Our target is an Immunity protein 63 domain-containing protein from Neisseriaceae, with this sequence: MIDINKFKKNGISDSEIQDVLSIKPEDFTIIKLISPCIIHDEIVIGYDCTYPIIVKLEGIFIHEEHNYRFVNSNTMSFLNCLAKYSEYCSNIVNYENNDELFILKIVKNYIEEMKNYDPKAFSNAQCYWAIIAQQMIDGNL

And here is the 86-residue minibinder we start from: SRRLFKAGGLAIYIGPVLKELLNWLQARRDELSEEELERILEEKYREVVRIVDESGVKDEAYKREVKEEARRHLDRAGEMIREGIP

Backbone model:
Amino acid sequence: MIDINKFKKNGISDSEIQDVLSIKPEDFTIIKLISPCIIHDEIVIGYDCTYPIIVKLEGIFIHEEHNYRFVNSNTMSFLNCLAKYSEYCSNIVNYENNDELFILKIVKNYIEEMKNYDPKAFSNAQCYWAIIAQQMIDGNL
Amino acid sequence: SRRLFKAGGLAIYIGPVLKELLNWLQARRDELSEEELERILEEKYREVVRIVDESGVKDEAYKREVKEEARRHLDRAGEMIREGIP
Repeated sequence: MIDINKFKKNGISDSEIQDVLSIKPEDFTIIKLISPCIIHDEIVIGYDCTYPIIVKLEGIFIHEEHNYRFVNSNTMSFLNCLAKYSEYCSNIVNYENNDELFILKIVKNYIEEMKNYDPKAFSNAQCYWAIIAQQMIDGNL
Repeated sequence: SRRLFKAGGLAIYIGPVLKELLNWLQARRDELSEEELERILEEKYREVVRIVDESGVKDEAYKREVKEEARRHLDRAGEMIREGIP
């Protein structure tokens, strides 16, 4: 059970609080969503492997060892990007017999849809989704 | 299938392998002794080392970084299991 006072102390808007509290546990392969909770004084909504996805006033971050990497501007943008990436993963296997240029066009279309949800999530190469997008383009994903 | 990975690709390939183990451990946390947990985590680390060494990647500094990151994830997974983190 999450203490709403943690959100208020951090200045997080009522709208963002409602979006966070709407999250239900779900395994999207790249990220596992959990029922939001406070872990080590952070608002955690999921994990990429063992790195927590956290909600801050400034946006959504992934806490990697000694570093916070920007993920998304807000919770709904995060959920939209995550859902779109999951859709990509399910669908891209249908194009495995196509030539590389056609596959790359499909990949870039998915990336553009994610950018439309949250352009800031791709604002520099060190953003979480920007790293994922480059791996999609490189054929690693 | 194995392939030559660009920057970050090998680590991303390993992530799902470790995540699958974490899910498996979480489902069995009440059945695992501390000794058994440590053994399972160490066996998975050895598997990651084999995957990295057999990957065809030439950059030895990068391969060391991937192995180190995998070790950190496995240590954190152990902590998550002991703490009951969902």

All the structures and outcomes we'll discuss come from computation, and none is measured in the lab.

The site is mostly strands and loops. From helix 4, the binder's His73, Arg76 and Met80 cover the target's Tyr47, Cys49, Thr50 and Tyr51, and its Ile85, in the tail, rests against target Ile39 and Tyr47. From helix 2, binder Lys19, Asn23 and Gln26 make polar contacts with a target loop carrying Asp27, Thr29 and Lys32, while binder Ile12 lies against target Gln135 and Leu141.

## Design 1: E43D/P86Q

We begin with E43D/P86Q, and predicted binding is greatly reduced. The binder no longer has a reliable placement on the target. Its Glu43, in helix 3, has no lasting target contact to lose, and its terminal Pro86 only grazes target Ile34 and Tyr47, so the contacts don't explain a loss this large.

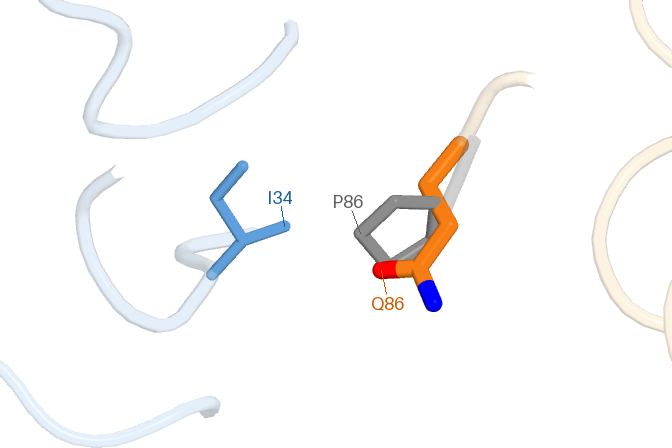
P86Q near target Ile34, with the old side chain in gray, the new one in orange and the target in blue. In every panel, a dashed line is a polar contact in that particular model; the text goes by what most predictions agree on, which may be fewer bonds.

## Design 2: A11D

With A11D alone, computed binding goes up. Neither alanine nor aspartate at this helix 2 position makes a steady contact with the target, so the gain has no direct explanation at the interface. We carry Asp11 forward in the best design so far.

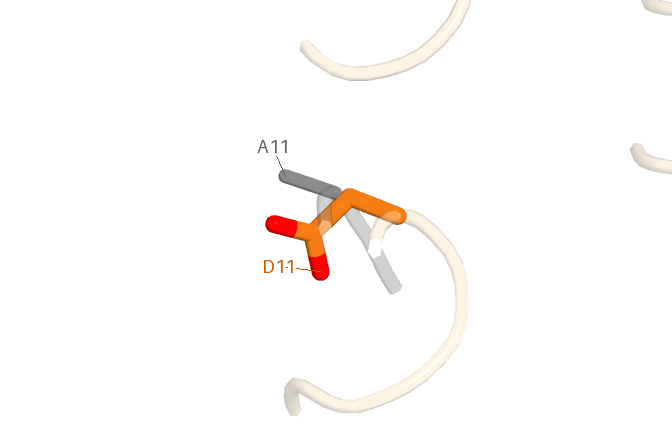
A11D, with no target residue near enough to draw.

## Design 3: L18F/I85T

Adding L18F/I85T is predicted to destabilize the complex severely, leaving no dependable binding mode. Threonine is smaller and more polar than binder Ile85, and probably a poorer partner for target Ile39 and Tyr47. But phenylalanine also adds bulk to helix 2, where Leu18 just brushes target Cys49, and either substitution could be responsible.

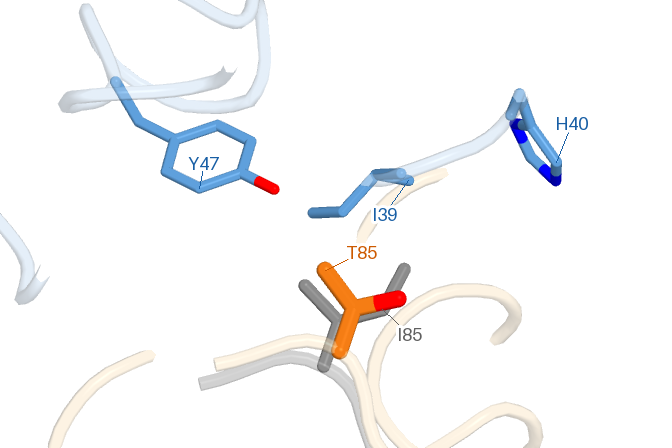
I85T beside target Ile39, His40 and Tyr47.

## Design 4: N23T

Next comes N23T, which is predicted to bind more weakly than the best design so far. Asn23, on the binder's helix 2, hydrogen-bonds to target Asp27 and Lys32. Threonine holds neither, perhaps because its short, branched side chain cannot reach them. Farther away, binder Arg3 loses its packing against target Gly139.

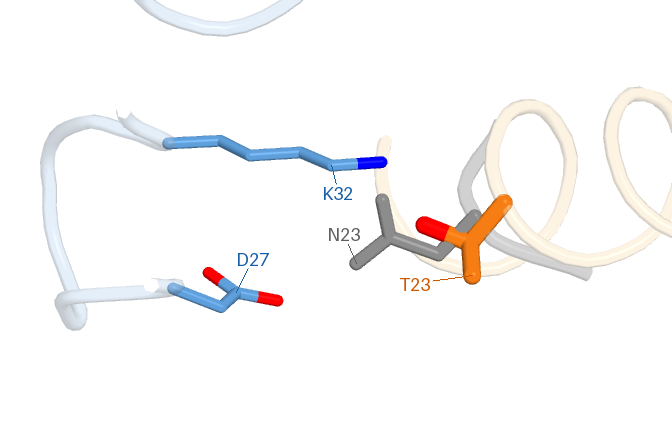
N23T with target Asp27 and Lys32.

## Design 5: L18H/E69R

Computed binding drops sharply with L18H/E69R, and the binder can't be placed with confidence. Its original residues touch the target only lightly, Leu18 at Cys49 and Glu69, from helix 4, at Tyr51. A polar histidine might disturb the binder's own packing, or the charge reversal might be costly; we can't separate the two.

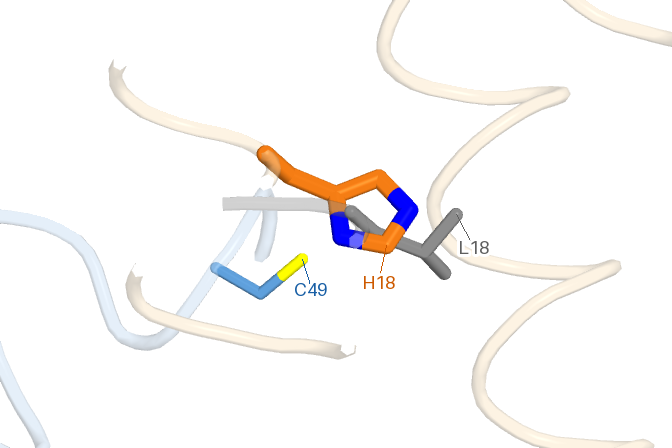
L18H next to target Cys49.

## Design 6: L4F/N23D

L4F/N23D leaves predicted binding essentially unchanged. In helix 1, Phe4 gives up Leu4's faint contact with target Gly139 and Asn140, and binder Arg3 comes off Gly139. The new Asp23 forms a salt bridge with target Lys32 but sits near the like charge of target Asp27, so attraction and repulsion may cancel. We keep neither substitution.

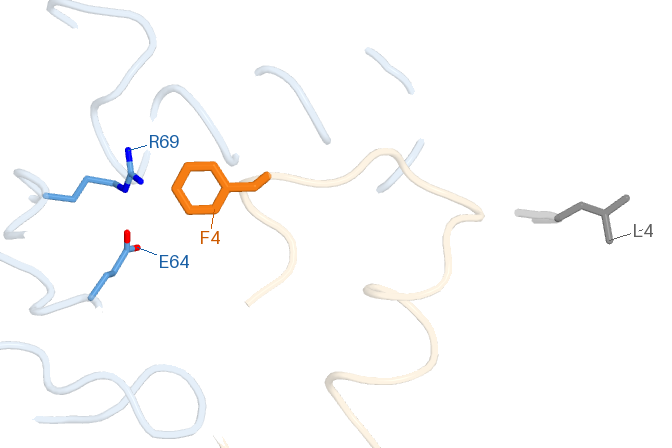
L4F with target Glu64 and Arg69, the old binder superimposed on the new pose.

## Design 7: R2W/M80Y

The pair R2W/M80Y is predicted to be harmful. In helix 1, Trp2 loses Arg2's light touch on target Gly139, Asn140 and Leu141. Binder Tyr80 still lies against target Tyr47 and Thr50, and even hydrogen-bonds to the Thr50 backbone.

But the binder shifts. Its Leu18, Lys19 and Pro86 gain contacts, while its Glu83 loses a hydrogen bond to target His40 and its Ile85 leaves target Tyr47. Notice that a new hydrogen bond doesn't guarantee a better interface.

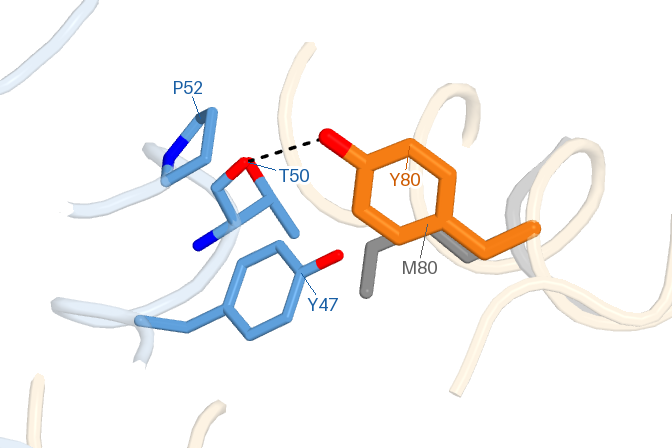
M80Y among target Tyr47, Thr50 and Pro52.

## Design 8: N23K/M80F

With N23K/M80F, predicted binding is reduced by a wide margin, and no convincing complex emerges. Lysine in place of binder Asn23 would bring positive charge toward target Lys32. Phenylalanine would put a rigid ring where the flexible Met80 fits against target Tyr47 and Thr50. Either could plausibly hurt.

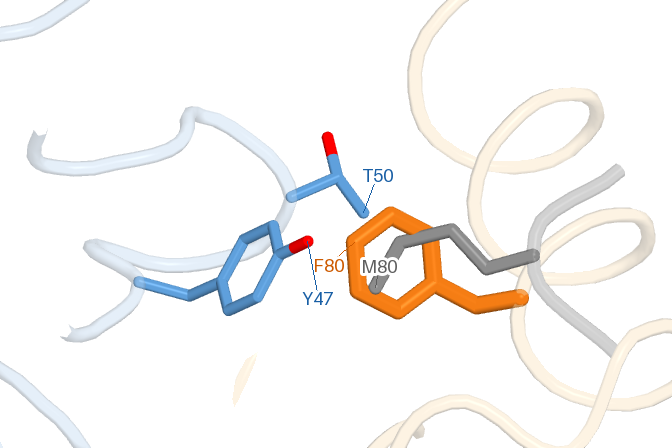
M80F beside target Tyr47 and Thr50.

## Design 9: R3Q/R76L

R3Q/R76L is predicted to bind far more weakly, with no trustworthy placement. In the best design so far, binder Arg3 hydrogen-bonds to the backbone of target Met136 and touches Gly139, while binder Arg76 lies along target Thr50 and Tyr51. Both replacements are shorter and uncharged, so the design may lose its hold on two patches at once.

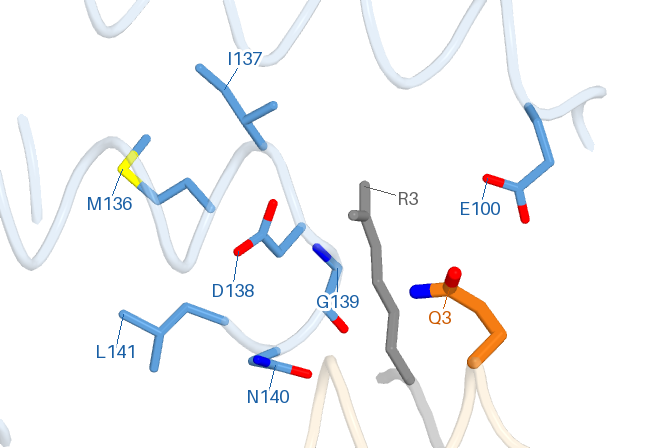
R3Q, overlaid on the earlier pose, near target residues including Met136, Gly139 and Asn140.

## Design 10: R2Q/R76E

Now take R2Q/R76E: computed binding goes down steeply, and the binder's position becomes uncertain. Its Arg2 only skims the target, so suspicion falls on Glu76, which would put a shorter, negative side chain against target Thr50 and Tyr51, near target Glu65. With two substitutions, that remains an inference.

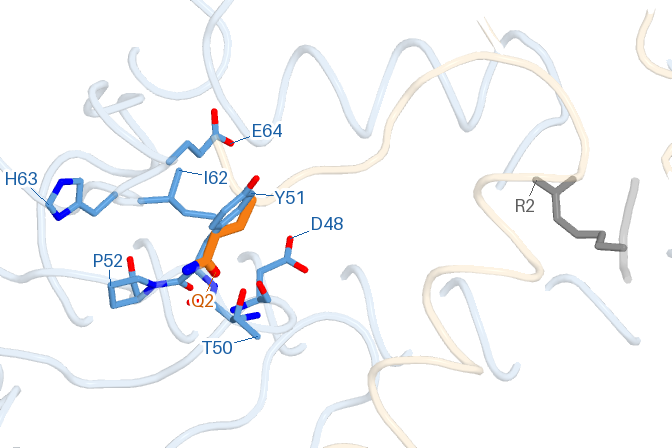
R2Q, overlaid on the earlier pose, with target residues including Asp48, Tyr51 and His63.

## Design 11: R76P/M80Q

R76P/M80Q is predicted to be very harmful, and gives no reliable complex to inspect. Both substitutions fall where helix 4 covers target Tyr47, Thr50 and Tyr51. Proline tends to break helices, and glutamine is more polar than methionine, so both the shape and the packing of this face may suffer.

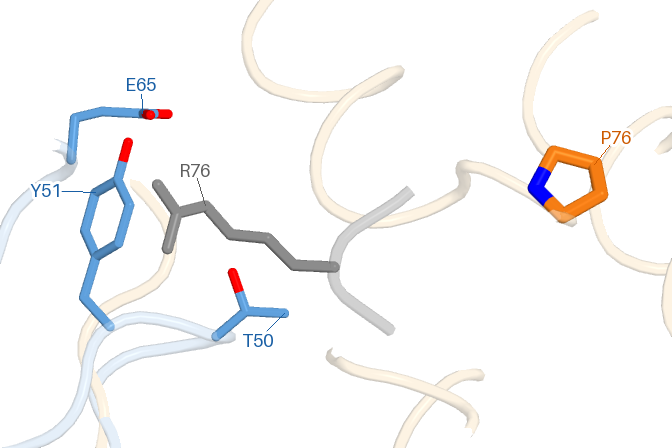
R76P, overlaid on the earlier pose, with target Thr50, Tyr51 and Glu65.

## Design 12: F5R/G15K

With F5R/G15K, predicted binding is greatly improved. Neither original residue has a steady target contact. Now Lys15 reaches from helix 2 to form a salt bridge with target Asp48 and pack against Cys49, while Arg5, in helix 1, grazes target Gly139 and Asn140.

Lysine suits this spot, offering a hydrocarbon stem for packing and a positive tip for the aspartate. It looks the likelier contributor, though we never see it alone. Both substitutions join Asp11 in the best design so far.

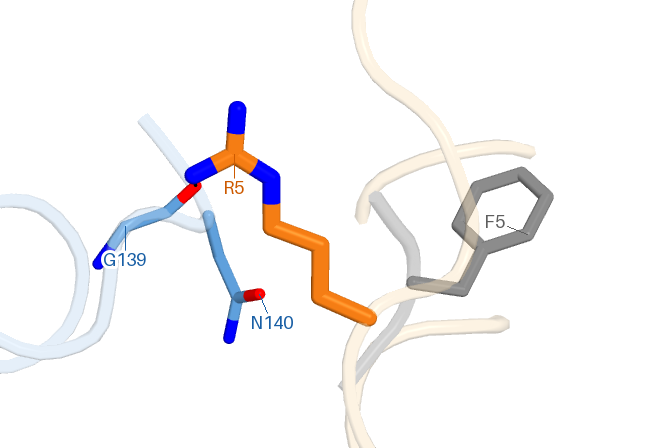
F5R near target Gly139 and Asn140.

## Design 13: P16I/N23D

On this new background, P16I/N23D is predicted to be harmless, with no real gain. Ile16 brushes target Ile30, where the binder's proline has no steady contact, and Asp23 again pairs with target Lys32 while sitting near Asp27. Binder Lys19 trades target Ile30, Asp48 and Cys49 for a salt bridge with Asp27, and binder Gly8 and Ile12 gain contacts. These exchanges seem to balance, and we leave the pair behind.

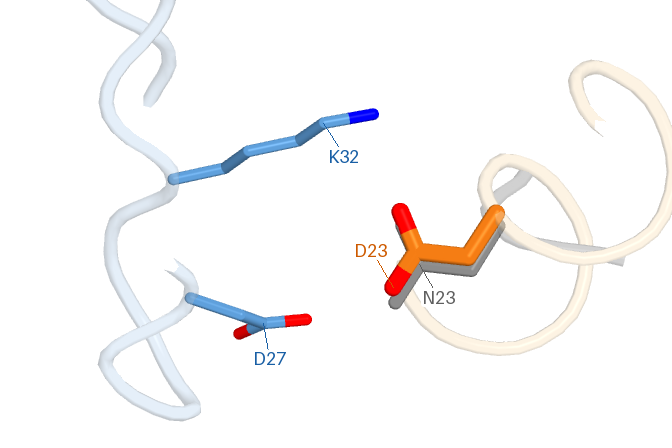
N23D with target Asp27 and Lys32.

## Design 14: K6R/E79R

K6R/E79R is predicted to stabilize the complex. Position 6, in helix 1, has no steady target contact either way, and Arg79, in helix 4, only just reaches target Glu65. Elsewhere, though, binder Arg76 gains a salt bridge with Glu65, and binder Ile12 packs against target Leu141. Swapping a negative charge for a positive one near Glu65 may favor that bridge. We carry both substitutions forward.

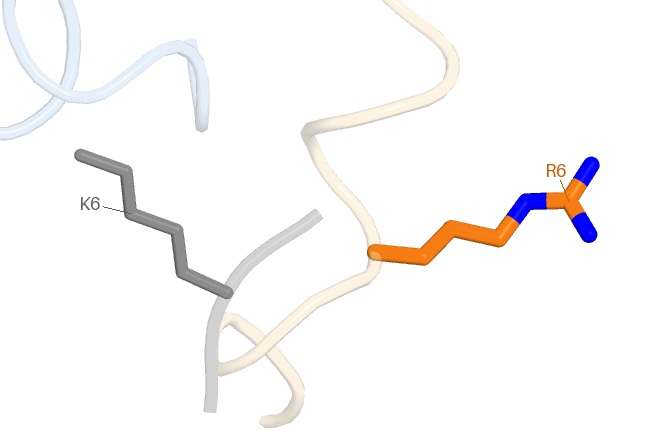
K6R, the old binder superimposed on the new pose, with no target residue near enough to draw.

## Design 15: A77M

Computed binding goes down with A77M. The binder's alanine, in helix 4, hardly touches target Thr50, whereas methionine packs against it. Yet binder Gln26 loses its hydrogen bond to target Lys32, and binder Ile85 loses target Tyr47. The extra bulk appears to buy local contact at the expense of the wider fit.

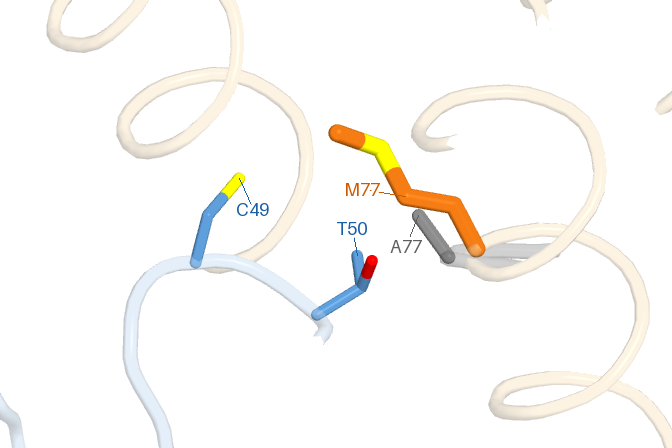
A77M beside target Cys49 and Thr50.

## Design 16: L18T/A77L

L18T/A77L is predicted to bind much more weakly, with no well-defined binding mode. Binder Leu18 and Ala77 make only glancing contact with target Cys49 and Thr50, respectively. Losing a hydrophobic side chain at one and adding bulk at the other may upset how helices 2 and 4 sit, though the contacts can't establish that.

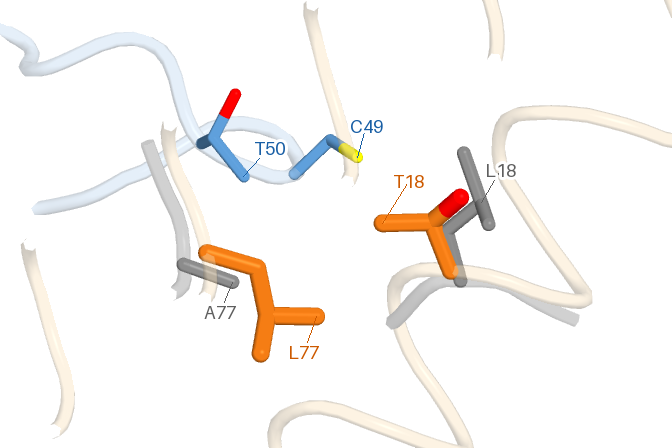
L18T/A77L with target Cys49 and Thr50.

## Design 17: R76Y

R76Y is predicted to destabilize the complex strongly. Binder Arg76 hydrogen-bonds to the backbone and side chain of target Thr50, packs against Thr50 and Tyr51, and pairs with Glu65. Tyrosine keeps only the Thr50 packing. The binder shifts, and despite new contacts along helix 2, its Ile12 leaves target Gln135 and Leu141. This single substitution suggests that arginine's combination of reach, charge and hydrogen bonding matters here.

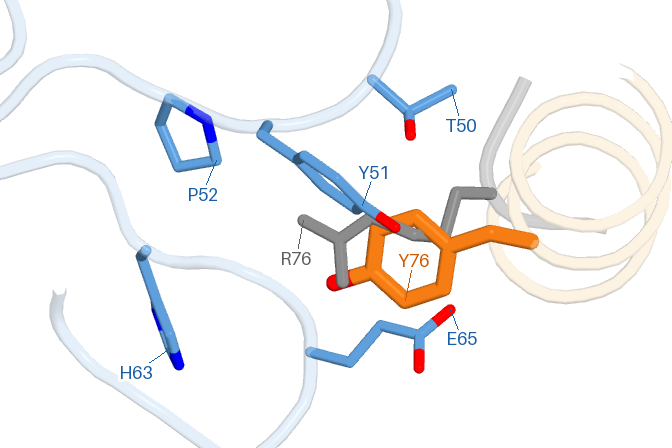
R76Y among target Thr50, Tyr51, Pro52, His63 and Glu65.

## What this target wants

The best design overall carries F5R/K6R/A11D/G15K/E79R and is predicted to bind far more tightly than the start: SRRLRRAGGLDIYIKPVLKELLNWLQARRDELSEEELERILEEKYREVVRIVDESGVKDEAYKREVKEEARRHLDRAGRMIREGIP

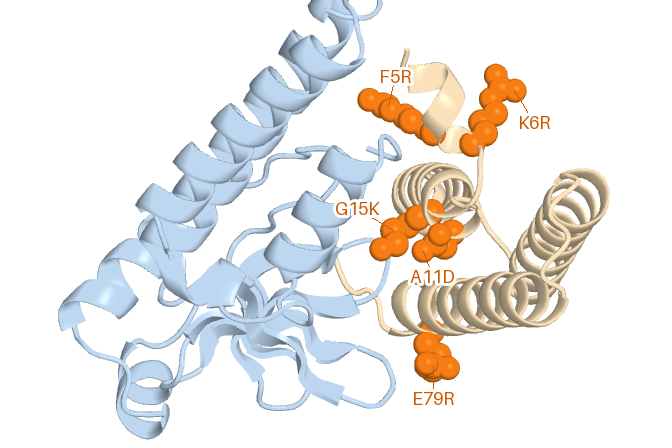
The final complex, with the target in pale blue, the binder in pale orange and the substituted side chains as orange spheres.

So what do the predictions favor? On helix 4, they favor arginine at position 76, spanning target Thr50, Tyr51 and Glu65. Around it, the binder keeps His73 for packing and hydrogen bonding at Thr50, and the hydrophobic Met80 and Ile85 against target Tyr47.

On helix 2, they favor long, positive side chains at 15 and 19 facing target Asp48, and polar ones at 23 and 26 that reach target Lys32, with binder Ile12 packed against target Gln135 and Leu141. Positive charge seems useful near the target's acidic residues, but the gain from binder Asp11 warns us against adding it everywhere.

The predictions argue against replacing binder Arg76, enlarging Ala77 or putting threonine at 23. They also favor leaving the binder's Leu18, Met80 and Ile85 alone, although that evidence comes only from paired substitutions.